# Side chains at a minibinder interface

The target is a DUF4232 domain-containing protein from Nocardia.

Target sequence: MRYRILTLTLAAAALAGSTAAFTGAAGANVPWCNTSRIQASVTAGEQLGSNLRTAQITLRNISSETCRTQGYPGVDLAVWGQPGQHAVRNGATGHLIELDPGQSAAATLTYKFGATDWIANELVVTPPDNTRPLRLYWDWRKLGSVTFDQPGAVTISPLRA

Starting minibinder: QLSEEDIKELFKKLNKLLVKMIRNGADDEDLEEAEELMQKAKREKTSESFKEAYDFYKEIASQ

In silico complex, binder last:
Amino acid sequence: MRYRILTLTLAAAALAGSTAAFTGAAGANVPWCNTSRIQASVTAGEQLGSNLRTAQITLRNISSETCRTQGYPGVDLAVWGQPGQHAVRNGATGHLIELDPGQSAAATLTYKFGATDWIANELVVTPPDNTRPLRLYWDWRKLGSVTFDQPGAVTISPLRA
Amino acid sequence: QLSEEDIKELFKKLNKLLVKMIRNGADDEDLEEAEELMQKAKREKTSESFKEAYDFYKEIASQ
């Protein structure tokens, strides 16, 4: 299934494919992408320096309906069953994104890695404006042992199409 | 019969041993086996799977 970028309920436009606009009685019928509609994944990004790299956090609409999302996912790195450490928002402006079934948006996690006193093995992702998280494995052998040695050591971007 | 709190504490103990074995220079083969045992413990959540992981972690971390 091809991923597509969706615009709002009127005149939607897509990157990477076609979009569908919902045409209810005023365009108020496109639901927000809540947690139950979303499957999350994480993939390696780029090495930015000796102890700095990125990962991409992808949210895919797995529902049968177009849904909309905007802004920052909440992101925590944790040991299973323990309180996590929260990624700080990087300050960039998020834009409204409509996701057709099977389409995705991604946020960039930027993080320091190296020697730590604990090894994060869980990534906790909360879609924008949601309270229920999605829990993923953080494969620290491949992605790195994240460090939280100072404020802003781990940041998250808004979702982008 | 492990409670949810017991499971959380066992993962915390394993994580501390993981840090120790890395600091002591555990090689890639030992880290791979440690990860396999951790994933098995997470999947099964049994006393046996946690003991298997703990015994290996403790052995490697003591080297």

All structures and outcomes here come from computational prediction, and none has been measured.

## Beside the target's Arg141 and Ile119

Q: What does E32K do in the binder's second helix?

A: Predicted affinity falls, so the starting design remains the incumbent, the best so far and the basis for the next step. Binder Glu32 rests against target Arg141, whereas lysine only grazes it. Repulsion between two positive side chains is a likely reason.

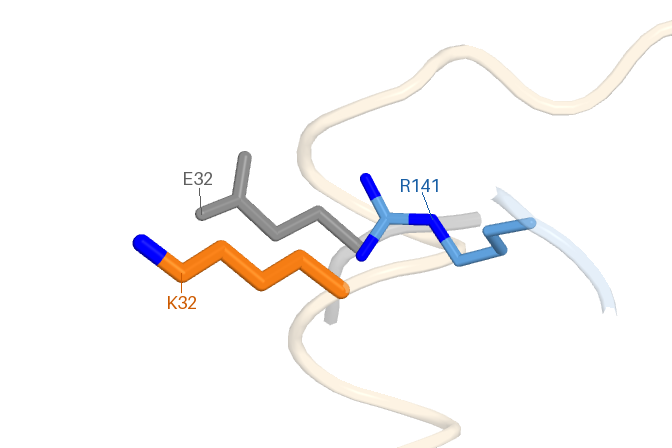
E32K beside target Arg141, with the old side chain gray, the new one orange and the target blue. These views use one predicted model apiece and draw its polar contacts as dashes; the text counts only contacts that most of the models share.

Q: How does N15L/E32D fare?

A: It comes out far behind in the prediction, with no reliable bound arrangement. Asn15, in the binder's first helix, touches target Val79 and Ile119 and hydrogen-bonds to the latter's backbone. A leucine side chain cannot make that bond, and aspartate shortens the reach toward target Arg141. Either change could be responsible.

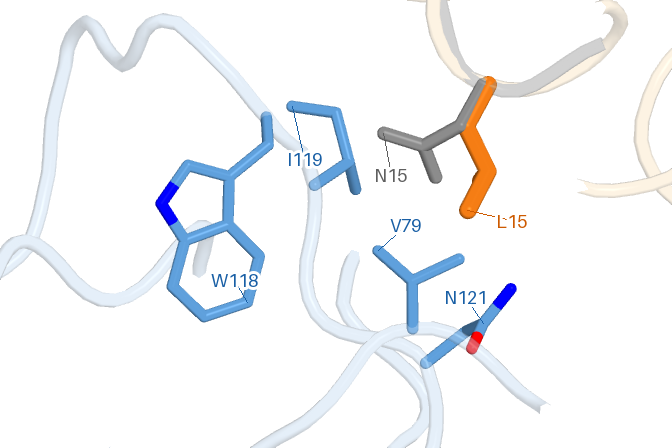
N15L laid onto the earlier pose, near target Val79, Trp118, Ile119 and Asn121.

## The target loops bearing Trp80 and Ile119

Q: What follows from K42S/S62N?

A: The pair is predicted to be very damaging, and the binder's placement becomes uncertain. Its Lys42, in the second helix, lies against target Trp80, while its Ser62, in the third, has no lasting target contact. Serine at 42 may be too short to cover the tryptophan ring, though this step does not separate the changes.

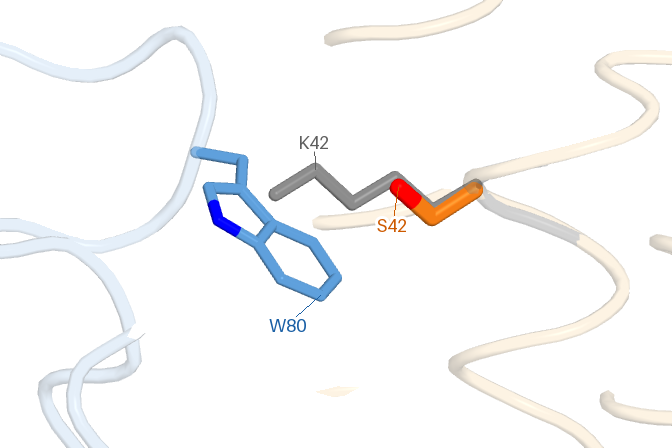
K42S laid onto the earlier pose, beside target Trp80.

Q: What happens with F11I/K42Y?

A: Predicted affinity rises, and this becomes the incumbent. Both positions still touch target Trp80, but the aromatic ring is now on the second helix instead of the first. Binder Leu31 gains contact with target Trp140, while binder Lys12 leaves target Gln82. Tyrosine may offer the tryptophan a broader surface, with the smaller isoleucine making room, but neither change can be credited alone.

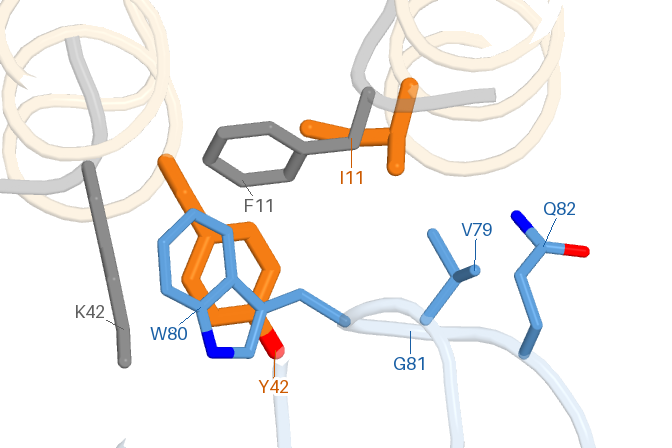
F11I/K42Y with target Val79, Trp80, Gly81 and Gln82.

Q: What is the effect of N15F?

A: The calculation strongly disfavors it and finds no dependable way to seat the binder. Phenylalanine cannot replace the hydrogen bond from binder Asn15 to the backbone of target Ile119, and its ring may crowd the site. This position appears to need a small polar group despite its hydrophobic neighbors.

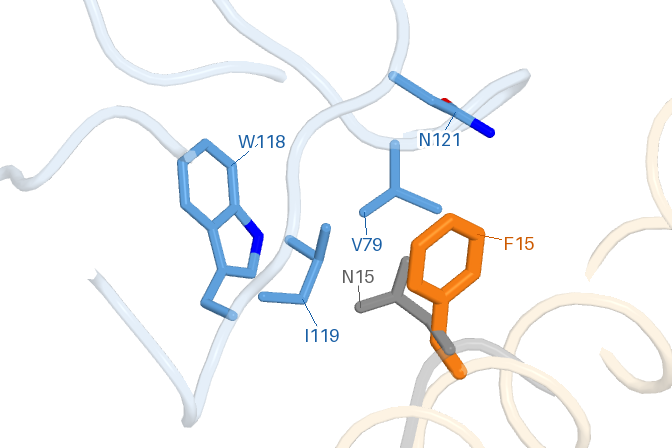
N15F near target Val79, Trp118, Ile119 and Asn121.

Q: How does K8Y/V19I, in the first helix, compare?

A: Predicted affinity falls sharply. Binder Tyr8 still touches target Gly81 but lacks the backbone hydrogen bond to target Gln82. Binder Val19 fits against target Asp117, Trp118 and Ile119, whereas isoleucine only skims that loop.

The binder also loses its Arg23 salt bridge to target Asp117, its Asn15 packing against target Ile119 and its Leu31 contact with target Trp140. Added bulk at either position may displace the helix.

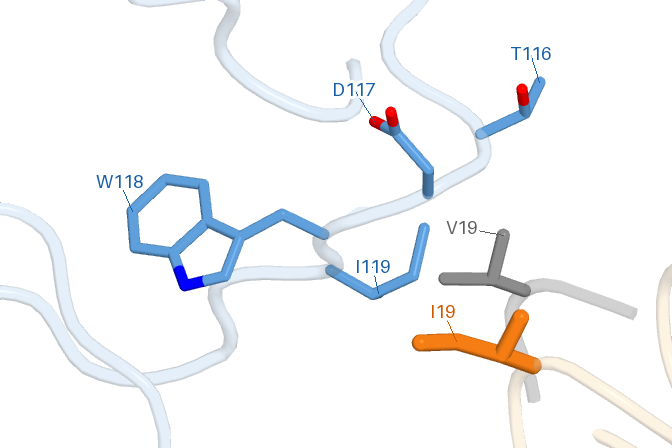
V19I beside target Thr116, Asp117, Trp118 and Ile119.

Q: What does Q39E do?

A: It is predicted to be advantageous and joins F11I/K42Y in the incumbent. Glutamate lies against target Trp80, as the similarly shaped glutamine does. One helical turn away, binder Tyr42 now touches target Gly81 and hydrogen-bonds to its backbone, while binder Lys8 loses contact with that glycine. The benefit may come from better seating of the tyrosine, since the new charge forms no salt bridge with the target.

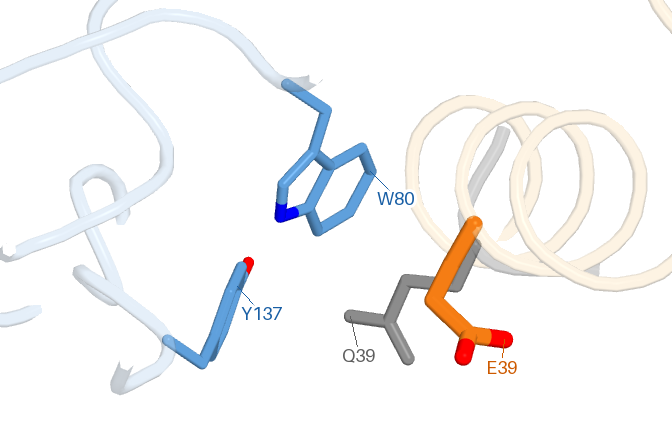
Q39E with target Trp80 and Tyr137.

## The binder's charged side chains and their neighbors

Q: What comes of R23K/E32D?

A: It comes out far behind in the prediction, although both charges are preserved. The incumbent's Arg23 only brushes target Thr116 and Asp117, and lysine makes no lasting contact. Its Glu32 both lies against target Arg141 and forms a salt bridge with it, while aspartate keeps only the bridge.

Binder Asp28 and Leu31 pick up contacts with that arginine, and binder Tyr42 loses its bond to target Gly81. This suggests a shift across the interface, which either change might cause.

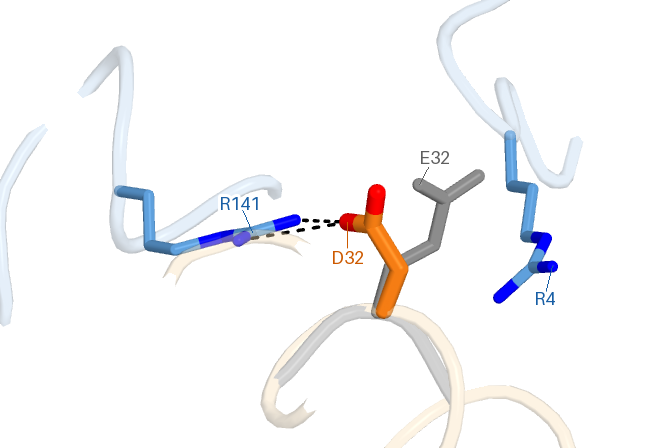
E32D with target Arg4 and Arg141, the old binder laid onto the new pose.

Q: And K8A?

A: It is predicted to be tolerated, with about the same result, so the incumbent keeps Lys8. The hydrogen bond to target Gln82 involves the backbone and survives with alanine. The long lysine side chain seems to add little.

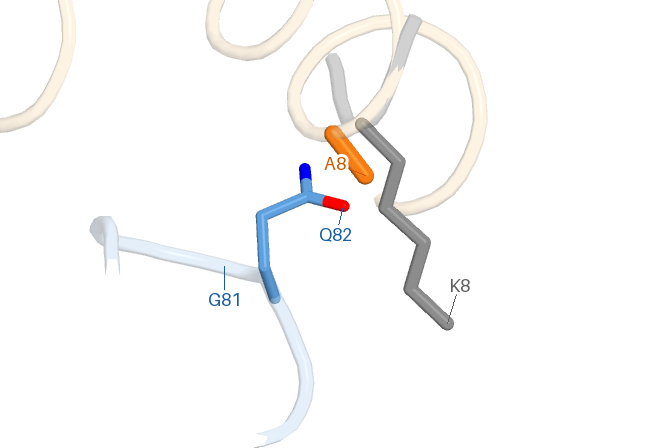
K8A beside target Gly81 and Gln82.

Q: How does N15D/E35L turn out?

A: The calculation heavily disfavors it, leaving no trustworthy picture of the complex. Glu35, in the binder's second helix, nestles against target Tyr137 and Trp140 and hydrogen-bonds to both, which a leucine side chain cannot do. Aspartate keeps the size of binder Asn15 but lacks its hydrogen-bond donor. Either loss could undo a polar anchor.

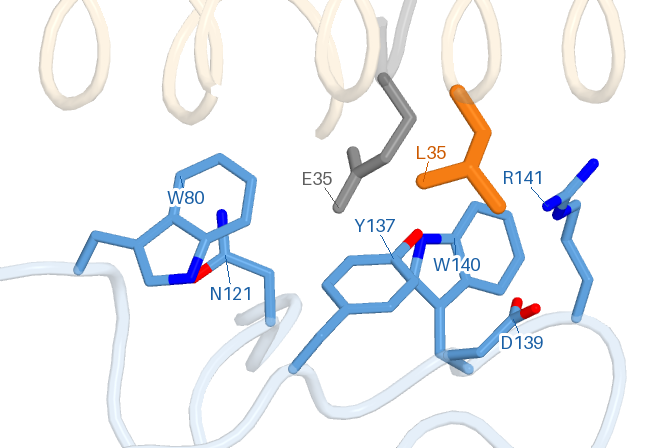
E35L among target Trp80, Asn121, Tyr137, Asp139, Trp140 and Arg141.

Q: What happens when K8A/E32D are combined?

A: Predicted affinity falls. Binder Ala8 now scarcely reaches target Gln82, and binder Asp32 keeps the salt bridge to target Arg141 without the packing. Again binder Leu31 meets the arginine and binder Tyr42 loses its backbone partner. Since K8A alone is tolerated, suspicion falls on E32D.

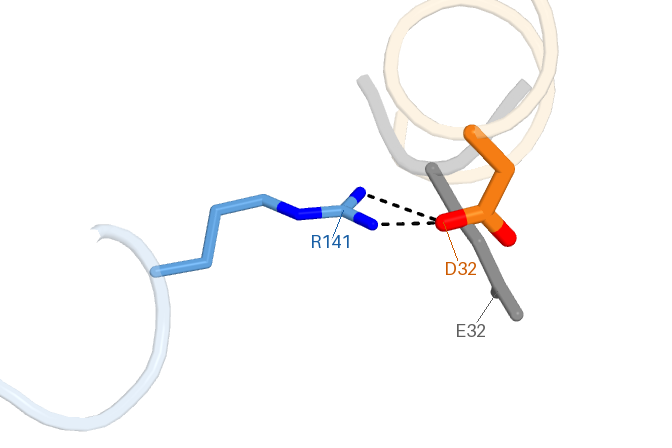
E32D, from K8A/E32D, beside target Arg141.

Q: What does shortening two acids with E32D/E39D do?

A: It is predicted to be severely damaging. Binder Asp39 lacks glutamate's contact with target Trp80, and binder Asp32 retains only its salt bridge. The binder's Asp28, Leu31 and Glu35 gain interactions with target Arg141, while its Tyr42 loses the bond to target Gly81. Extra contacts around the arginine apparently cannot make up for these losses.

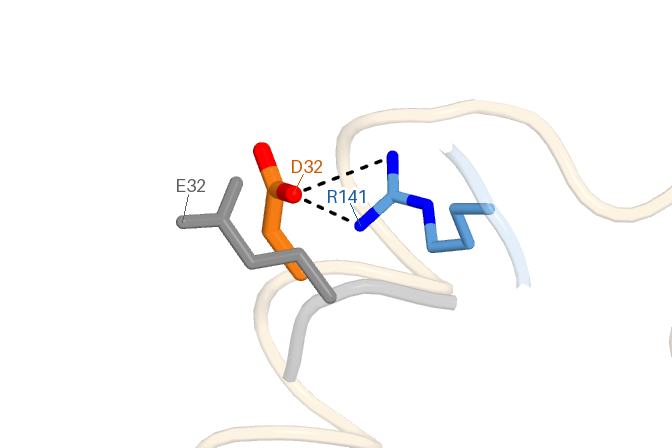
E32D, from E32D/E39D, beside target Arg141.

Q: Where does R23Y/E35Q land?

A: It lands far behind in the prediction. Binder Tyr23 finds target Ala115, but binder Gln35 holds only target Tyr137, giving up both the hydrogen bond and the packing with target Trp140. Binder Lys8 returns to target Gly81 as binder Tyr42 loses its bond there. Glutamate's two accepting oxygens may serve the aromatic pair better than an amide does, though R23Y could share the blame.

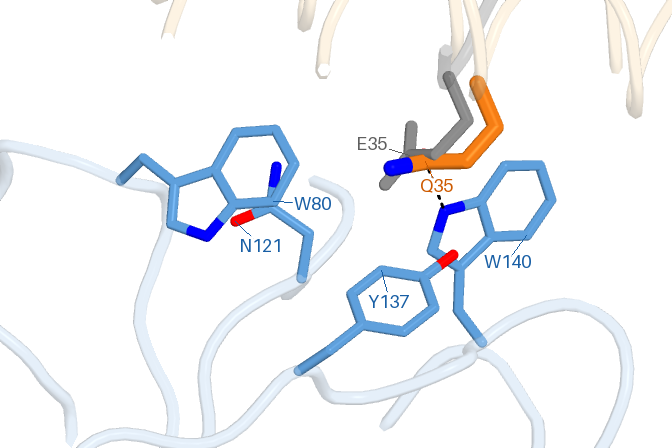
E35Q with target Trp80, Asn121, Tyr137 and Trp140.

Q: What about I7V/E32D?

A: Predicted affinity falls steeply. Binder position 7, in the first helix, has no stable target contact with either side chain, so any effect there is probably indirect. Binder Asp32 shows its familiar pattern: the salt bridge stays, the packing goes, binder Leu31 meets target Arg141, and binder Tyr42 loses its hydrogen bond.

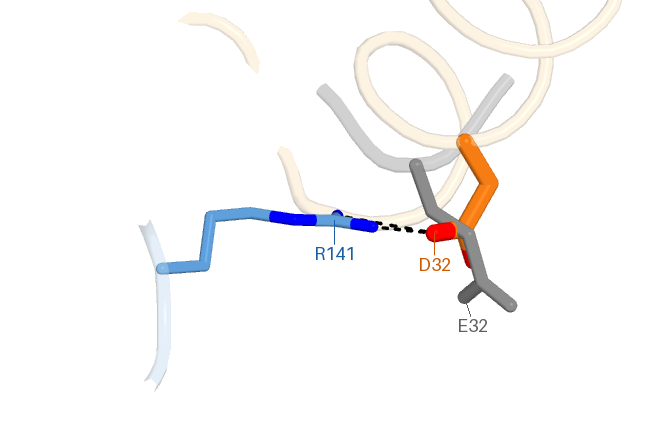
E32D, from I7V/E32D, beside target Arg141.

Q: How does I11M/E32Y fare?

A: It is strongly disfavored by the calculation, and no convincing binding position emerges. The incumbent's Ile11 only lightly touches target Val79, Trp80 and Gln82, and methionine's effect there is unclear. Tyrosine at binder position 32 removes the charge that pairs with target Arg141, a plausible but unisolated cause.

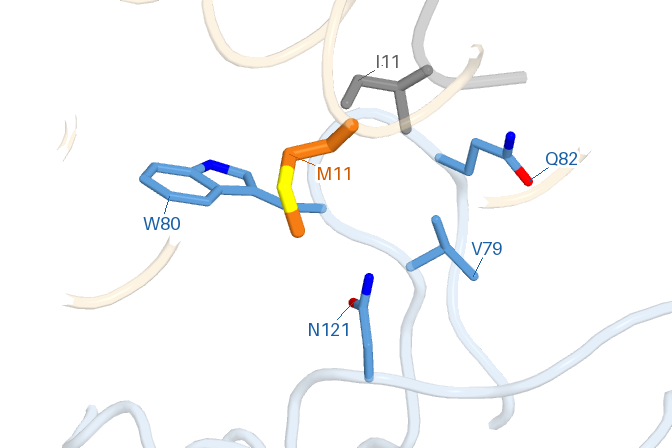
I11M near target Val79, Trp80, Gln82 and Asn121.

Q: What does E32D do by itself?

A: It is predicted to be very damaging. Aspartate, one methylene shorter, keeps the salt bridge but no longer rests against target Arg141. Binder Asp28 and Leu31 engage that arginine, and binder Ile11 meets target Gln82. Meanwhile binder Glu35 lets go of target Tyr137, and binder Tyr42 loses its bond to target Gly81.

The shorter acid may pull the binder toward the arginine at the expense of other anchors. This could account for much of the loss in earlier pairs containing E32D, although the contacts do not explain why K8A/E32D suffers less.

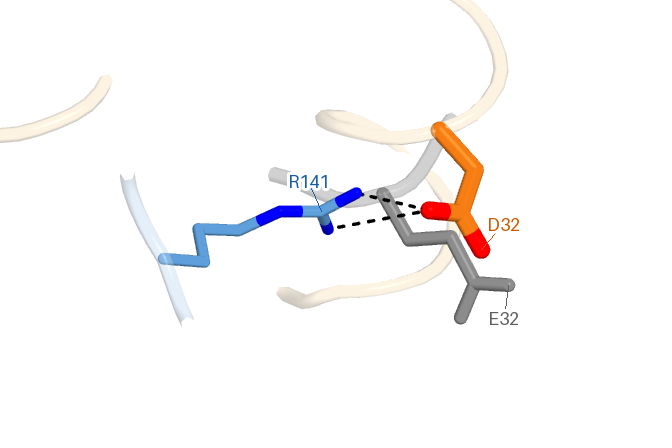
E32D alone beside target Arg141.

## Packing against the target's Trp80 and Trp140

Q: What results from L18M/Y42L?

A: Predicted affinity falls a long way. Leu18, in the binder's first helix, sits against target Ile119 and Trp140, which methionine hardly contacts. Binder Leu42 still meets target Trp80 but loses tyrosine's packing and hydrogen bond with target Gly81.

The binder's Ile11 and Glu35 gain contacts on that loop, but its Lys8 loses the bond to target Gln82, and its Val19 and Glu32 lose packing against target Asp117 and Arg141, respectively. Hydrophobic character alone seems insufficient, though the two changes are not separated.

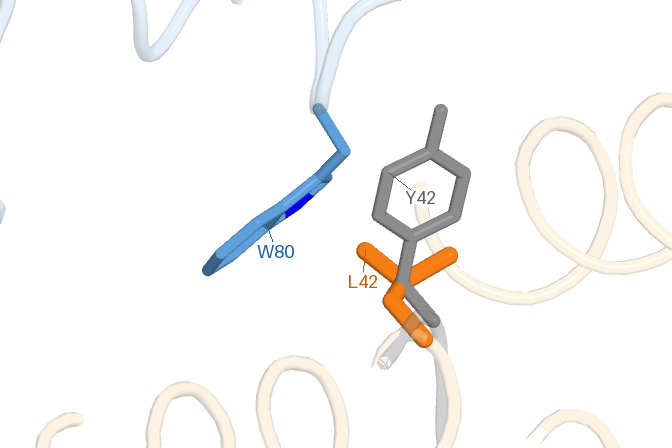
Y42L beside target Trp80, the old binder laid onto the new pose.

## The interface as a whole

The best design carries F11I/Q39E/K42Y. It comes out ahead of the start in the prediction, with a confidently modelled interface.

Final sequence: QLSEEDIKELIKKLNKLLVKMIRNGADDEDLEEAEELMEKAYREKTSESFKEAYDFYKEIASQ

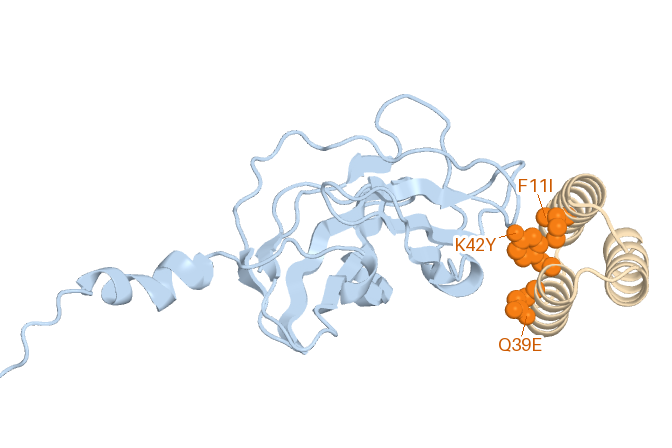
The final complex, with the target pale blue, the binder pale orange and the F11I/Q39E/K42Y side chains as orange spheres.

The predictions favor a binder that covers two hydrophobic patches. Binder Leu18, Val19, Ile22 and Leu31 supply aliphatic side chains around target Ile119 and Trp140. Binder Met38, Glu39 and Tyr42 meet target Trp80, with glutamate preferred to glutamine at 39. The tyrosine, introduced together with Ile11, also bonds to the backbone of target Gly81. The roles of binder Ile22, Leu31 and Met38 rest on modelled contacts alone.

The calculation also favors polar anchors of particular lengths: a small amide at binder position 15 for the backbone of target Ile119, glutamate at 32 for target Arg141, and glutamate at 35 for target Tyr137 and Trp140. Binder position 8 accepts either lysine or alanine.

The clearest things to avoid in the binder are a shorter acid or a positive charge at 32 and a bulky hydrophobic ring at 15. Paired changes also argue, less directly, against replacing its Leu18, Arg23, Glu35 or Tyr42, enlarging its Val19 or shortening its Glu39.